A minibinder against a Paenibacillus larvae FeS cluster biogenesis domain-containing protein

The starting design is a 64-residue minibinder that lays its first strand and first helix against an FeS cluster biogenesis domain-containing protein from Paenibacillus larvae. All structures and binding changes here come from computation on predicted interfaces, not from measurement.

Target: MHLTITEAAERILSPLLQEPSTWLKLVYDIEGCGCAVDGVPTLWLVNECKPTDKIARGSSFDVLYNPKQEIFFEEDIKIDYSKDSKAFTLSSPNQIYSVSINLVNKKHIQN

Starting binder: LRVRRRFRNKSRREVYRNADRDYRRIARYFVDRLNYTARGRFDLFYFDGYYYVDLVIDLRKLPN

The predicted pose of the binder on its target:
């Protein structure tokens, strides 16, 4: 998996990722809220890198992903940030995965 | 499991081809390796200078 993070997205993410024991993880989230499960791409902030995680190539940050979820993504993908919608976006040359990706704090702090 | 995708291209043929290729890639993986059924729905439309396909892939795991 080759993942590009644009300068606009880096500017937002960099302060968050300077904290110790913090990683960015690209997740295909299938945890639905009841009846049907819709898979959605999500960005997680996590405080551990699991042994089963892999690191995507091509970005200035180490971006983790679960190899079992790799099938949901193309080989070349990009994370950008839209100032107009104030949201992260995920796309490839062929498709738009999301125009509004949630950045979710999943760090184990007071659950 | 439902997978939703939106493809965009200036070419009507290419947008459908790209969507169909992604559908086959995902469906083959789940059907052949994981014992799922797969159904794909393609909705082609034009907007603001581009052709789009909304692809919905329904994946259901078969019982053993």
């Amino acid at each position: 998996m080759h993942l590009t993070i644009t300068e606009a997205a880096e500017r937002i993410l960099s302060p968050l990722l300077q904290e110790p024991s913090t990683w960015l993880k690209l997740v295909y989230d299938i945890e639905g809220c009841g009846c049907a499960v819709d898979g959605v791409p999500t960005l997680w902030l996590v405080n551990e890198c699991k042994p089963t995680d892999k690191i995507a190539r091509g970005s200035s940050f180490d971006v983790l992903y679960n190899p079992k979820q790799e099938i949901f993504f193309e080989e070349d993908i990009k994370i950008d940030y839209s100032k107009d919608s104030k949201a992260f976006t995920l796309s490839s040359p062929n498709q738009i995965y999301s125009v509004s990706i949630n950045l979710v704090n999943k760090k184990h702090i007071q659950n | 499991l439902r997978v939703r995708r939106r493809f965009r291209n200036k070419s009507r043929r290419e947008v459908y081809r790209n969507a169909d290729r992604d559908y086959r890639r995902i469906a083959r993986y789940f059907v052949d390796r994981l014992n799922y059924t797969a159904r794909g729905r393609f909705d082609l439309f034009y907007f603001d200078g581009y052709y789009y396909v909304d692809l919905v892939i329904d994946l259901r795991k078969l019982p053993n």

The binder's strand makes backbone hydrogen bonds to target Val37, Gly39 and Ile96. Binder Leu1, Val3, Tyr29 and Phe30 cover a hydrophobic patch formed by target Tyr28, Ile30, Ile71 and Phe72, while binder Phe7, Asn18 and Asp22 meet target Asn94 and Gln95. Each variant mutates the baseline, the best binder so far.

Swapping in Arg6Ile, Arg21Tyr and Tyr29Ser is predicted to weaken binding, and no reliable pose emerges. Binder Arg6 bonds to target Ile96 through its backbone, and Arg21 only grazes the target. Serine cannot replace Tyr29's ring against target Ile71, a plausible but unisolated cause.

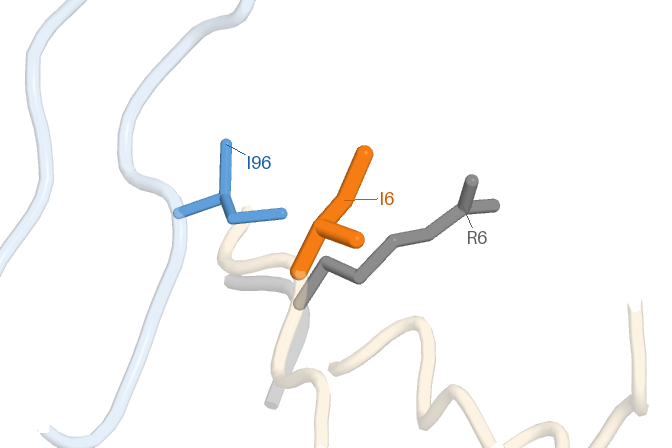
Arg6Ile beside target Ile96, with the old side chain gray, the new one orange and target residues blue. Here and below, any dashes link polar atoms that lie close in one sampled model; the text goes by what most predictions agree on, which may be fewer bonds.

The Leu1Arg, Arg8Leu, Arg25Lys variant is modelled as far looser than the baseline, with no dependable pose. It puts a charge where leucine meets target Ile30 and Phe72, and removes the guanidinium that hydrogen-bonds to target Ile71's backbone. Either could be costly, whereas binder Arg8 makes little contact.

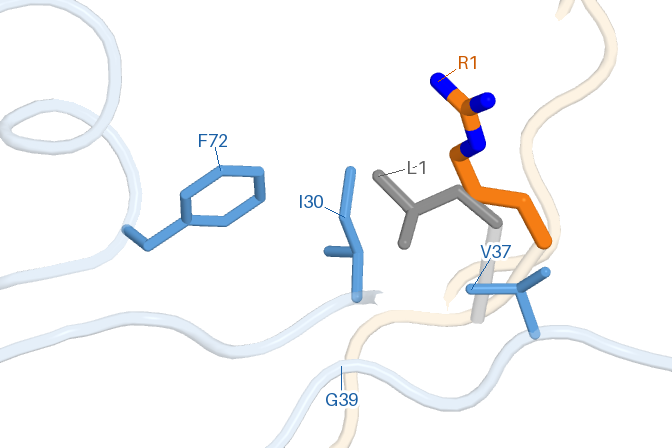
Leu1Arg overlaid on the earlier pose, with target Ile30, Val37, Gly39 and Phe72.

With Val3Leu and Tyr16Trp, predicted affinity is higher, and both mutations are carried forward. Leucine touches target Tyr28 and Phe72 just as valine does, and neither residue at binder position 16 steadily contacts the target. Contacts with target Val37 and Tyr97 are lost elsewhere, so the gain is unexplained.

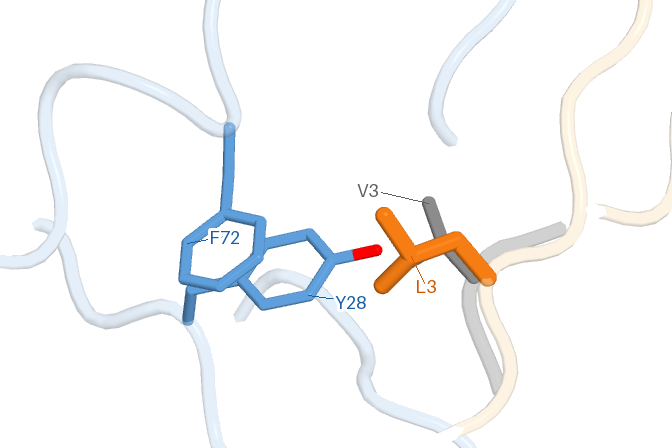
Val3Leu with target Tyr28 and Phe72.

Introducing Arg2Asp, Phe7Trp and Ile26Thr is expected to leave a much weaker binder, and its placement is uncertain. Aspartate may be repelled by target Asp38, which Arg2 lies against. Tryptophan may be too bulky for Phe7's place by target Asn94 and Gln95.

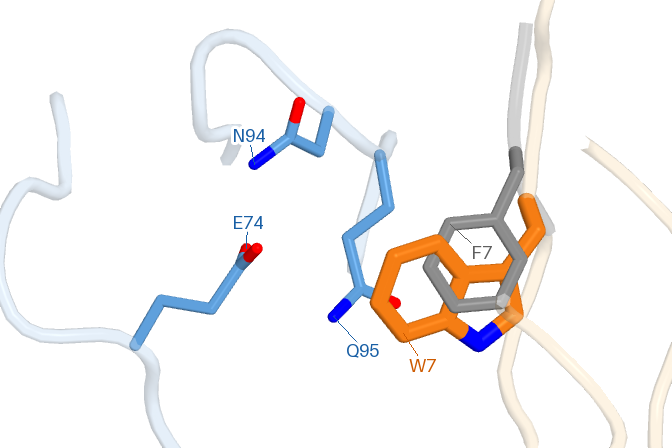
Phe7Trp with target Glu74, Asn94 and Gln95.

The Leu3Val, Arg5Lys variant is computed to bind more tightly and becomes the baseline. Lysine keeps arginine's hydrogen bond to target Phe72's backbone and adds one to target Gln95, which may help. The restored valine touches target Phe72 but not Tyr28, and binder Arg2 regains its backbone bond to target Val37.

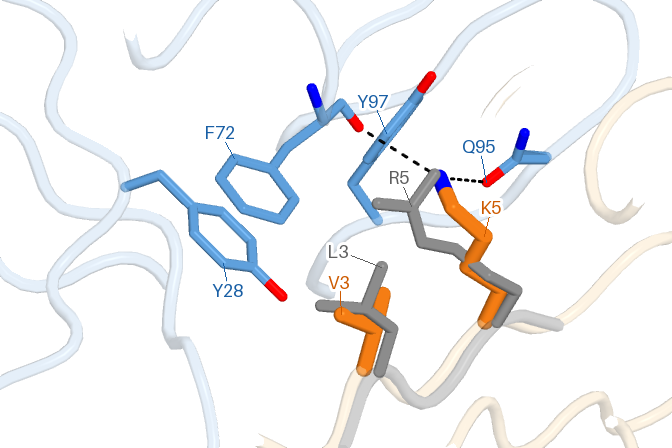
Arg5Lys and Leu3Val with target Tyr28, Phe72, Gln95 and Tyr97.

For Leu1Ala with Asp22Ile, predicted affinity is far lower. Alanine still touches target Ile30 but no longer reaches Phe72, and isoleucine cannot make aspartate's hydrogen bond to target Gln95. Binder Phe7 and Phe30 also lose contacts, suggesting that both ends of the interface loosen.

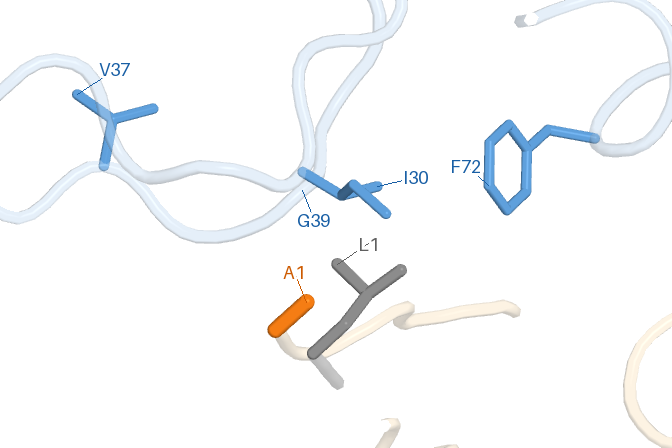
Leu1Ala with target Ile30, Val37, Gly39 and Phe72.

Swapping in Phe7Leu, Arg21Leu and Asp22Leu should, by the model, weaken binding greatly, and it leaves no trustworthy pose. The flat ring against target Asn94 and Gln95 is gone, as is the carboxylate that bonds to Gln95. Aliphatic side chains may suit these polar amides poorly.

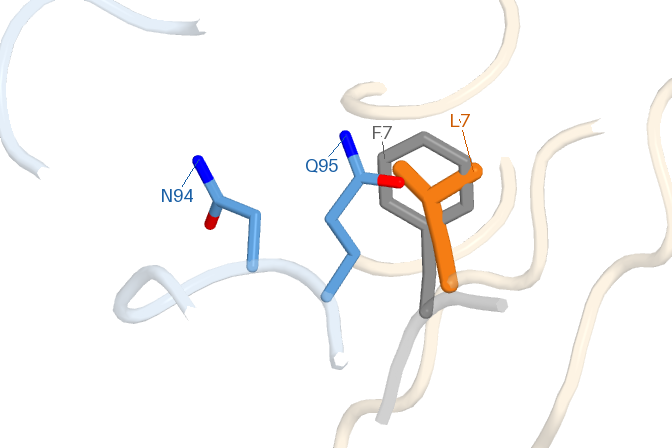
Phe7Leu with target Asn94 and Gln95.

The Arg25Tyr, Ile26Thr variant comes out looser in the prediction. Tyrosine rests against target Ile71 without arginine's hydrogen bond to its backbone, while position 26 stays marginal. Binder Lys5 loses both hydrogen bonds too, so the added ring apparently fails to offset the lost polar contacts.

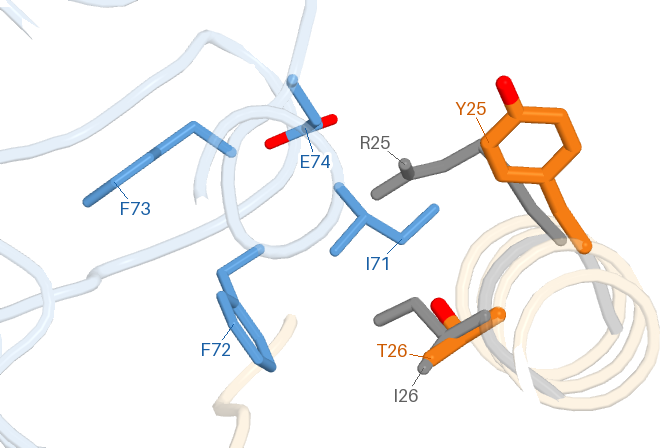
Arg25Tyr and Ile26Thr with target Ile71, Phe72, Phe73 and Glu74.

With Arg6Lys and Phe7Lys, computed affinity falls sharply and the pose is unresolved. Lysine at position 6 could still offer target Ile96 a backbone bond. The likelier problem is trading Phe7's ring, set against target Asn94 and Gln95, for a flexible charged chain.

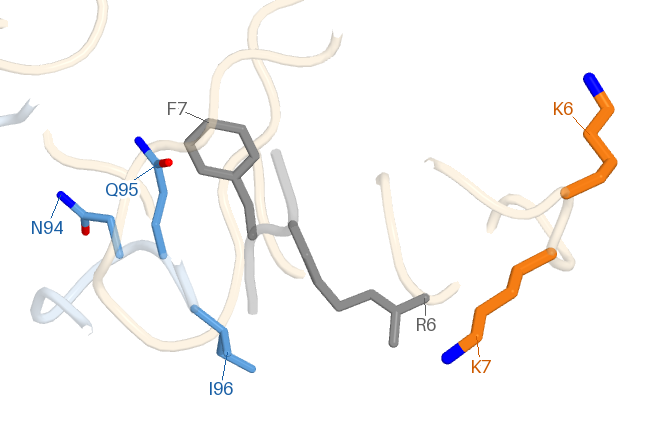
Arg6Lys and Phe7Lys overlaid on the earlier pose, with target Asn94, Gln95 and Ile96.

Introducing Leu1Val, Lys5Ser and Asn18Ser is predicted to give a far weaker binder, with no settled pose. All three side chains shorten. Valine may not span target Ile30 and Phe72, and the serines may miss hydrogen bonds to target Phe72, Gln95 and Asn94. Their separate effects are unknown.

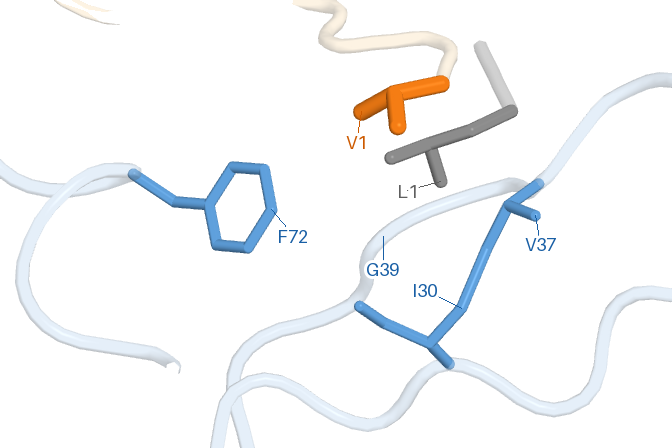
Leu1Val with target Ile30, Val37, Gly39 and Phe72.

The Arg6Lys, Asp22Glu variant is modelled as on par with the baseline, which stays. Lysine preserves the backbone bond to target Ile96, pointing to Phe7Lys as the cause of the earlier drop. Glutamate keeps the hydrogen bond to target Gln95 and lies closer against it, but approaches the like charge of target Glu74.

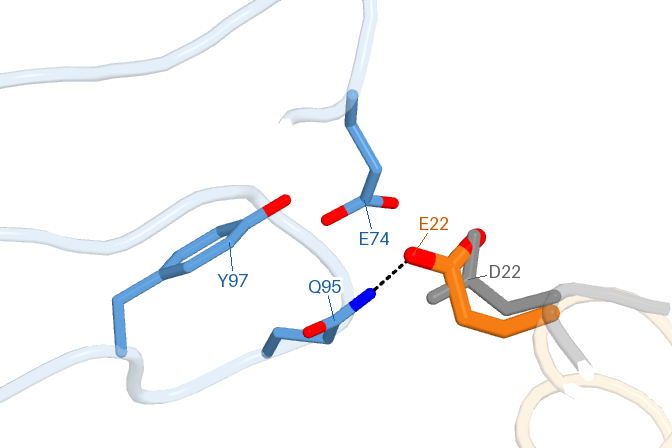
Asp22Glu with target Glu74, Gln95 and Tyr97.

For Asp32Arg, Tyr50His and Val53Ile, predicted affinity is about the same, and none is kept. These positions, on the binder's first helix and third strand, have no steady target contact before or after, which probably explains why even a charge reversal is tolerated.

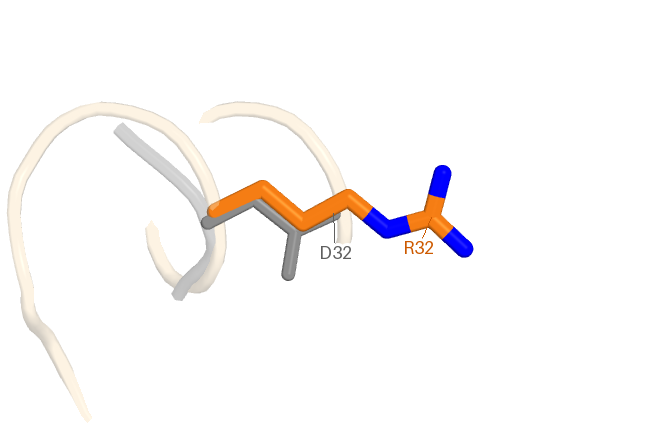
Asp32Arg, with no target residue near enough to draw.

Swapping in Arg4Asn, Arg6Leu and Asp22Glu is expected to leave an equally good binder, so the baseline stands. Asparagine gives up the salt bridge to target Asp38. Leucine keeps the backbone bond to target Ile96 and adds side-chain contact, glutamate still bonds to target Gln95, and binder Arg25 gains a bond to target Phe73's backbone. Gains and losses may cancel.

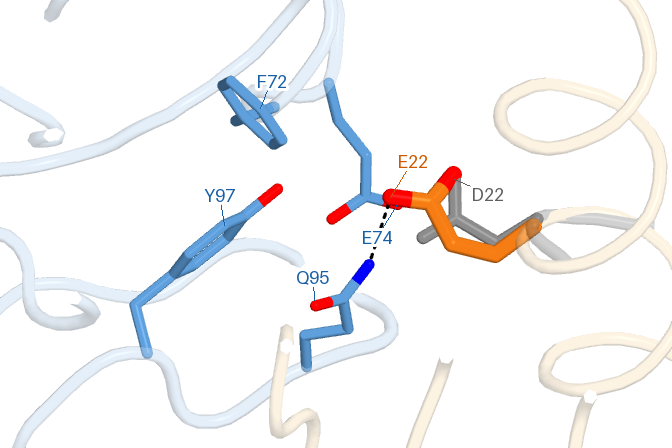
Asp22Glu with target Phe72, Glu74, Gln95 and Tyr97.

The Phe7Tyr, Arg21Asn, Arg25Asn variant is computed to be looser. Tyrosine touches target Gln95 but loses Asn94, and position 21 gives up its faint contact. Asn25 seems too short to bond to target Ile71's backbone. Binder Leu1 and Phe30 also lose parts of the hydrophobic patch.

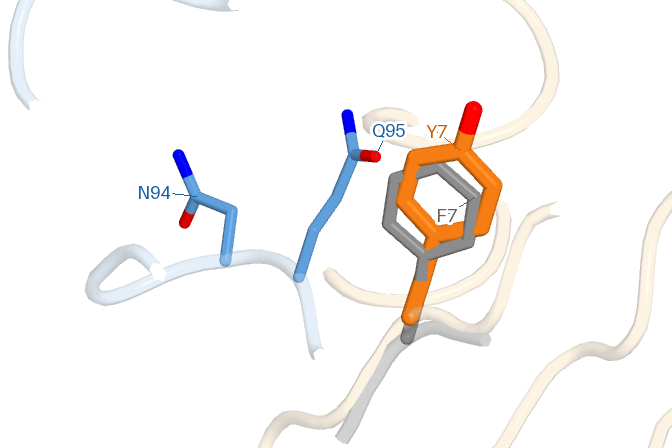
Phe7Tyr with target Asn94 and Gln95.

With Arg2Phe, Lys5Gly and Tyr29Phe, predicted affinity is higher, and all three are carried forward. Phe2 keeps the backbone bonds to target Val37 and Gly39 and the contact with Asp38, while Phe29 still meets target Ile71. Glycine drops both of lysine's hydrogen bonds, so these appear dispensable here. The contacts do not account for the gain.

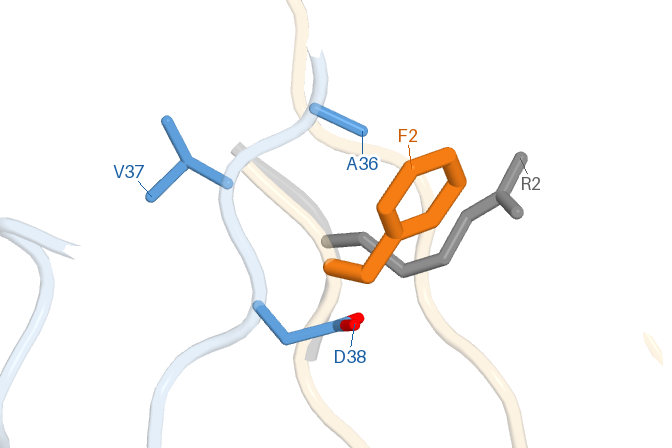
Arg2Phe with target Ala36, Val37 and Asp38.

Introducing Arg21Asn, Phe29Tyr and Tyr50His is predicted to strengthen binding, and this becomes the baseline. Either ring at position 29 lies against target Ile71, and neither Asn21 nor His50 steadily touches the target, leaving the cause unclear. The result suggests that Arg21Asn was not the problem in its earlier pairing with Phe7Tyr and Arg25Asn.

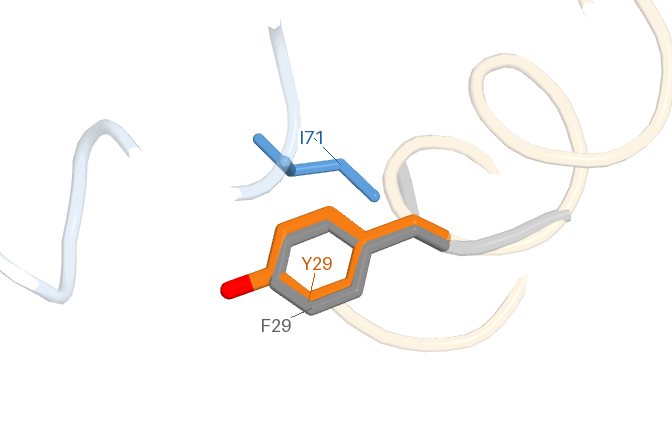
Phe29Tyr with target Ile71.

The Arg8Phe, Arg25Gln, Phe30Trp variant is modelled as far looser and cannot be placed reliably. In the baseline, binder Arg8 makes a backbone bond to target Asn94, and Arg25 bonds to the backbones of target Ile71 and Phe73. Glutamine may not reach them, and tryptophan may crowd Phe30's site against target Ile71 and Phe72.

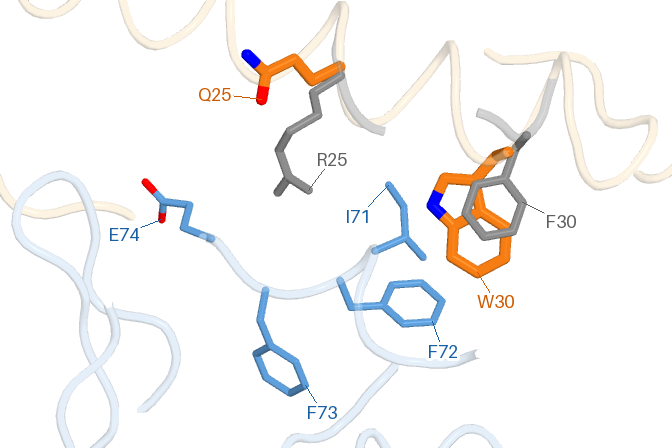
Phe30Trp and Arg25Gln overlaid on the earlier pose, with target Ile71, Phe72, Phe73 and Glu74.

The best design overall carries Arg2Phe, Arg5Gly, Tyr16Trp, Arg21Asn and Tyr50His. It has a confidently modelled interface and is predicted to bind far better than the start.

Final binder: LFVRGRFRNKSRREVWRNADNDYRRIARYFVDRLNYTARGRFDLFYFDGHYYVDLVIDLRKLPN

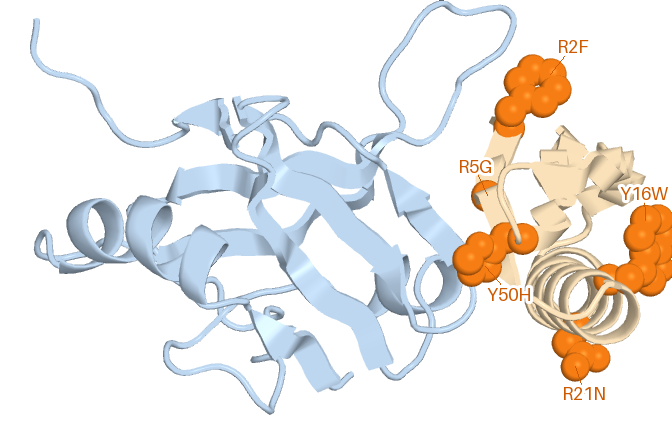
The final complex, with the target pale blue, the binder pale orange and side chains that differ from the start as orange spheres.

The predictions favor a binder whose first strand bonds through its backbone to target Val37 and Gly39 at position 2, Ile96 at position 6 and Asn94 at position 8. Position 2 accepts arginine or phenylalanine, the latter also touching target Ala36, and position 6 accepts arginine, lysine or leucine. The target's hydrophobic patch is best covered by binder Leu1, valine or leucine at 3, an aromatic ring at 29, and Phe30.

Around target Asn94 and Gln95, the predictions favor binder Phe7, Asn18 and an acidic hydrogen-bond acceptor at 22. They also favor Arg25, which reaches the target backbone at Ile71 and Phe73. Binder Arg4's salt bridge to target Asp38 seems replaceable, and position 5 can do without a side chain.

Every variant that replaces binder Leu1, Phe7 or Arg25, or makes position 22 aliphatic, is predicted to bind worse. These are the changes to avoid, along with an acid facing target Asp38, though each was tried only alongside other mutations.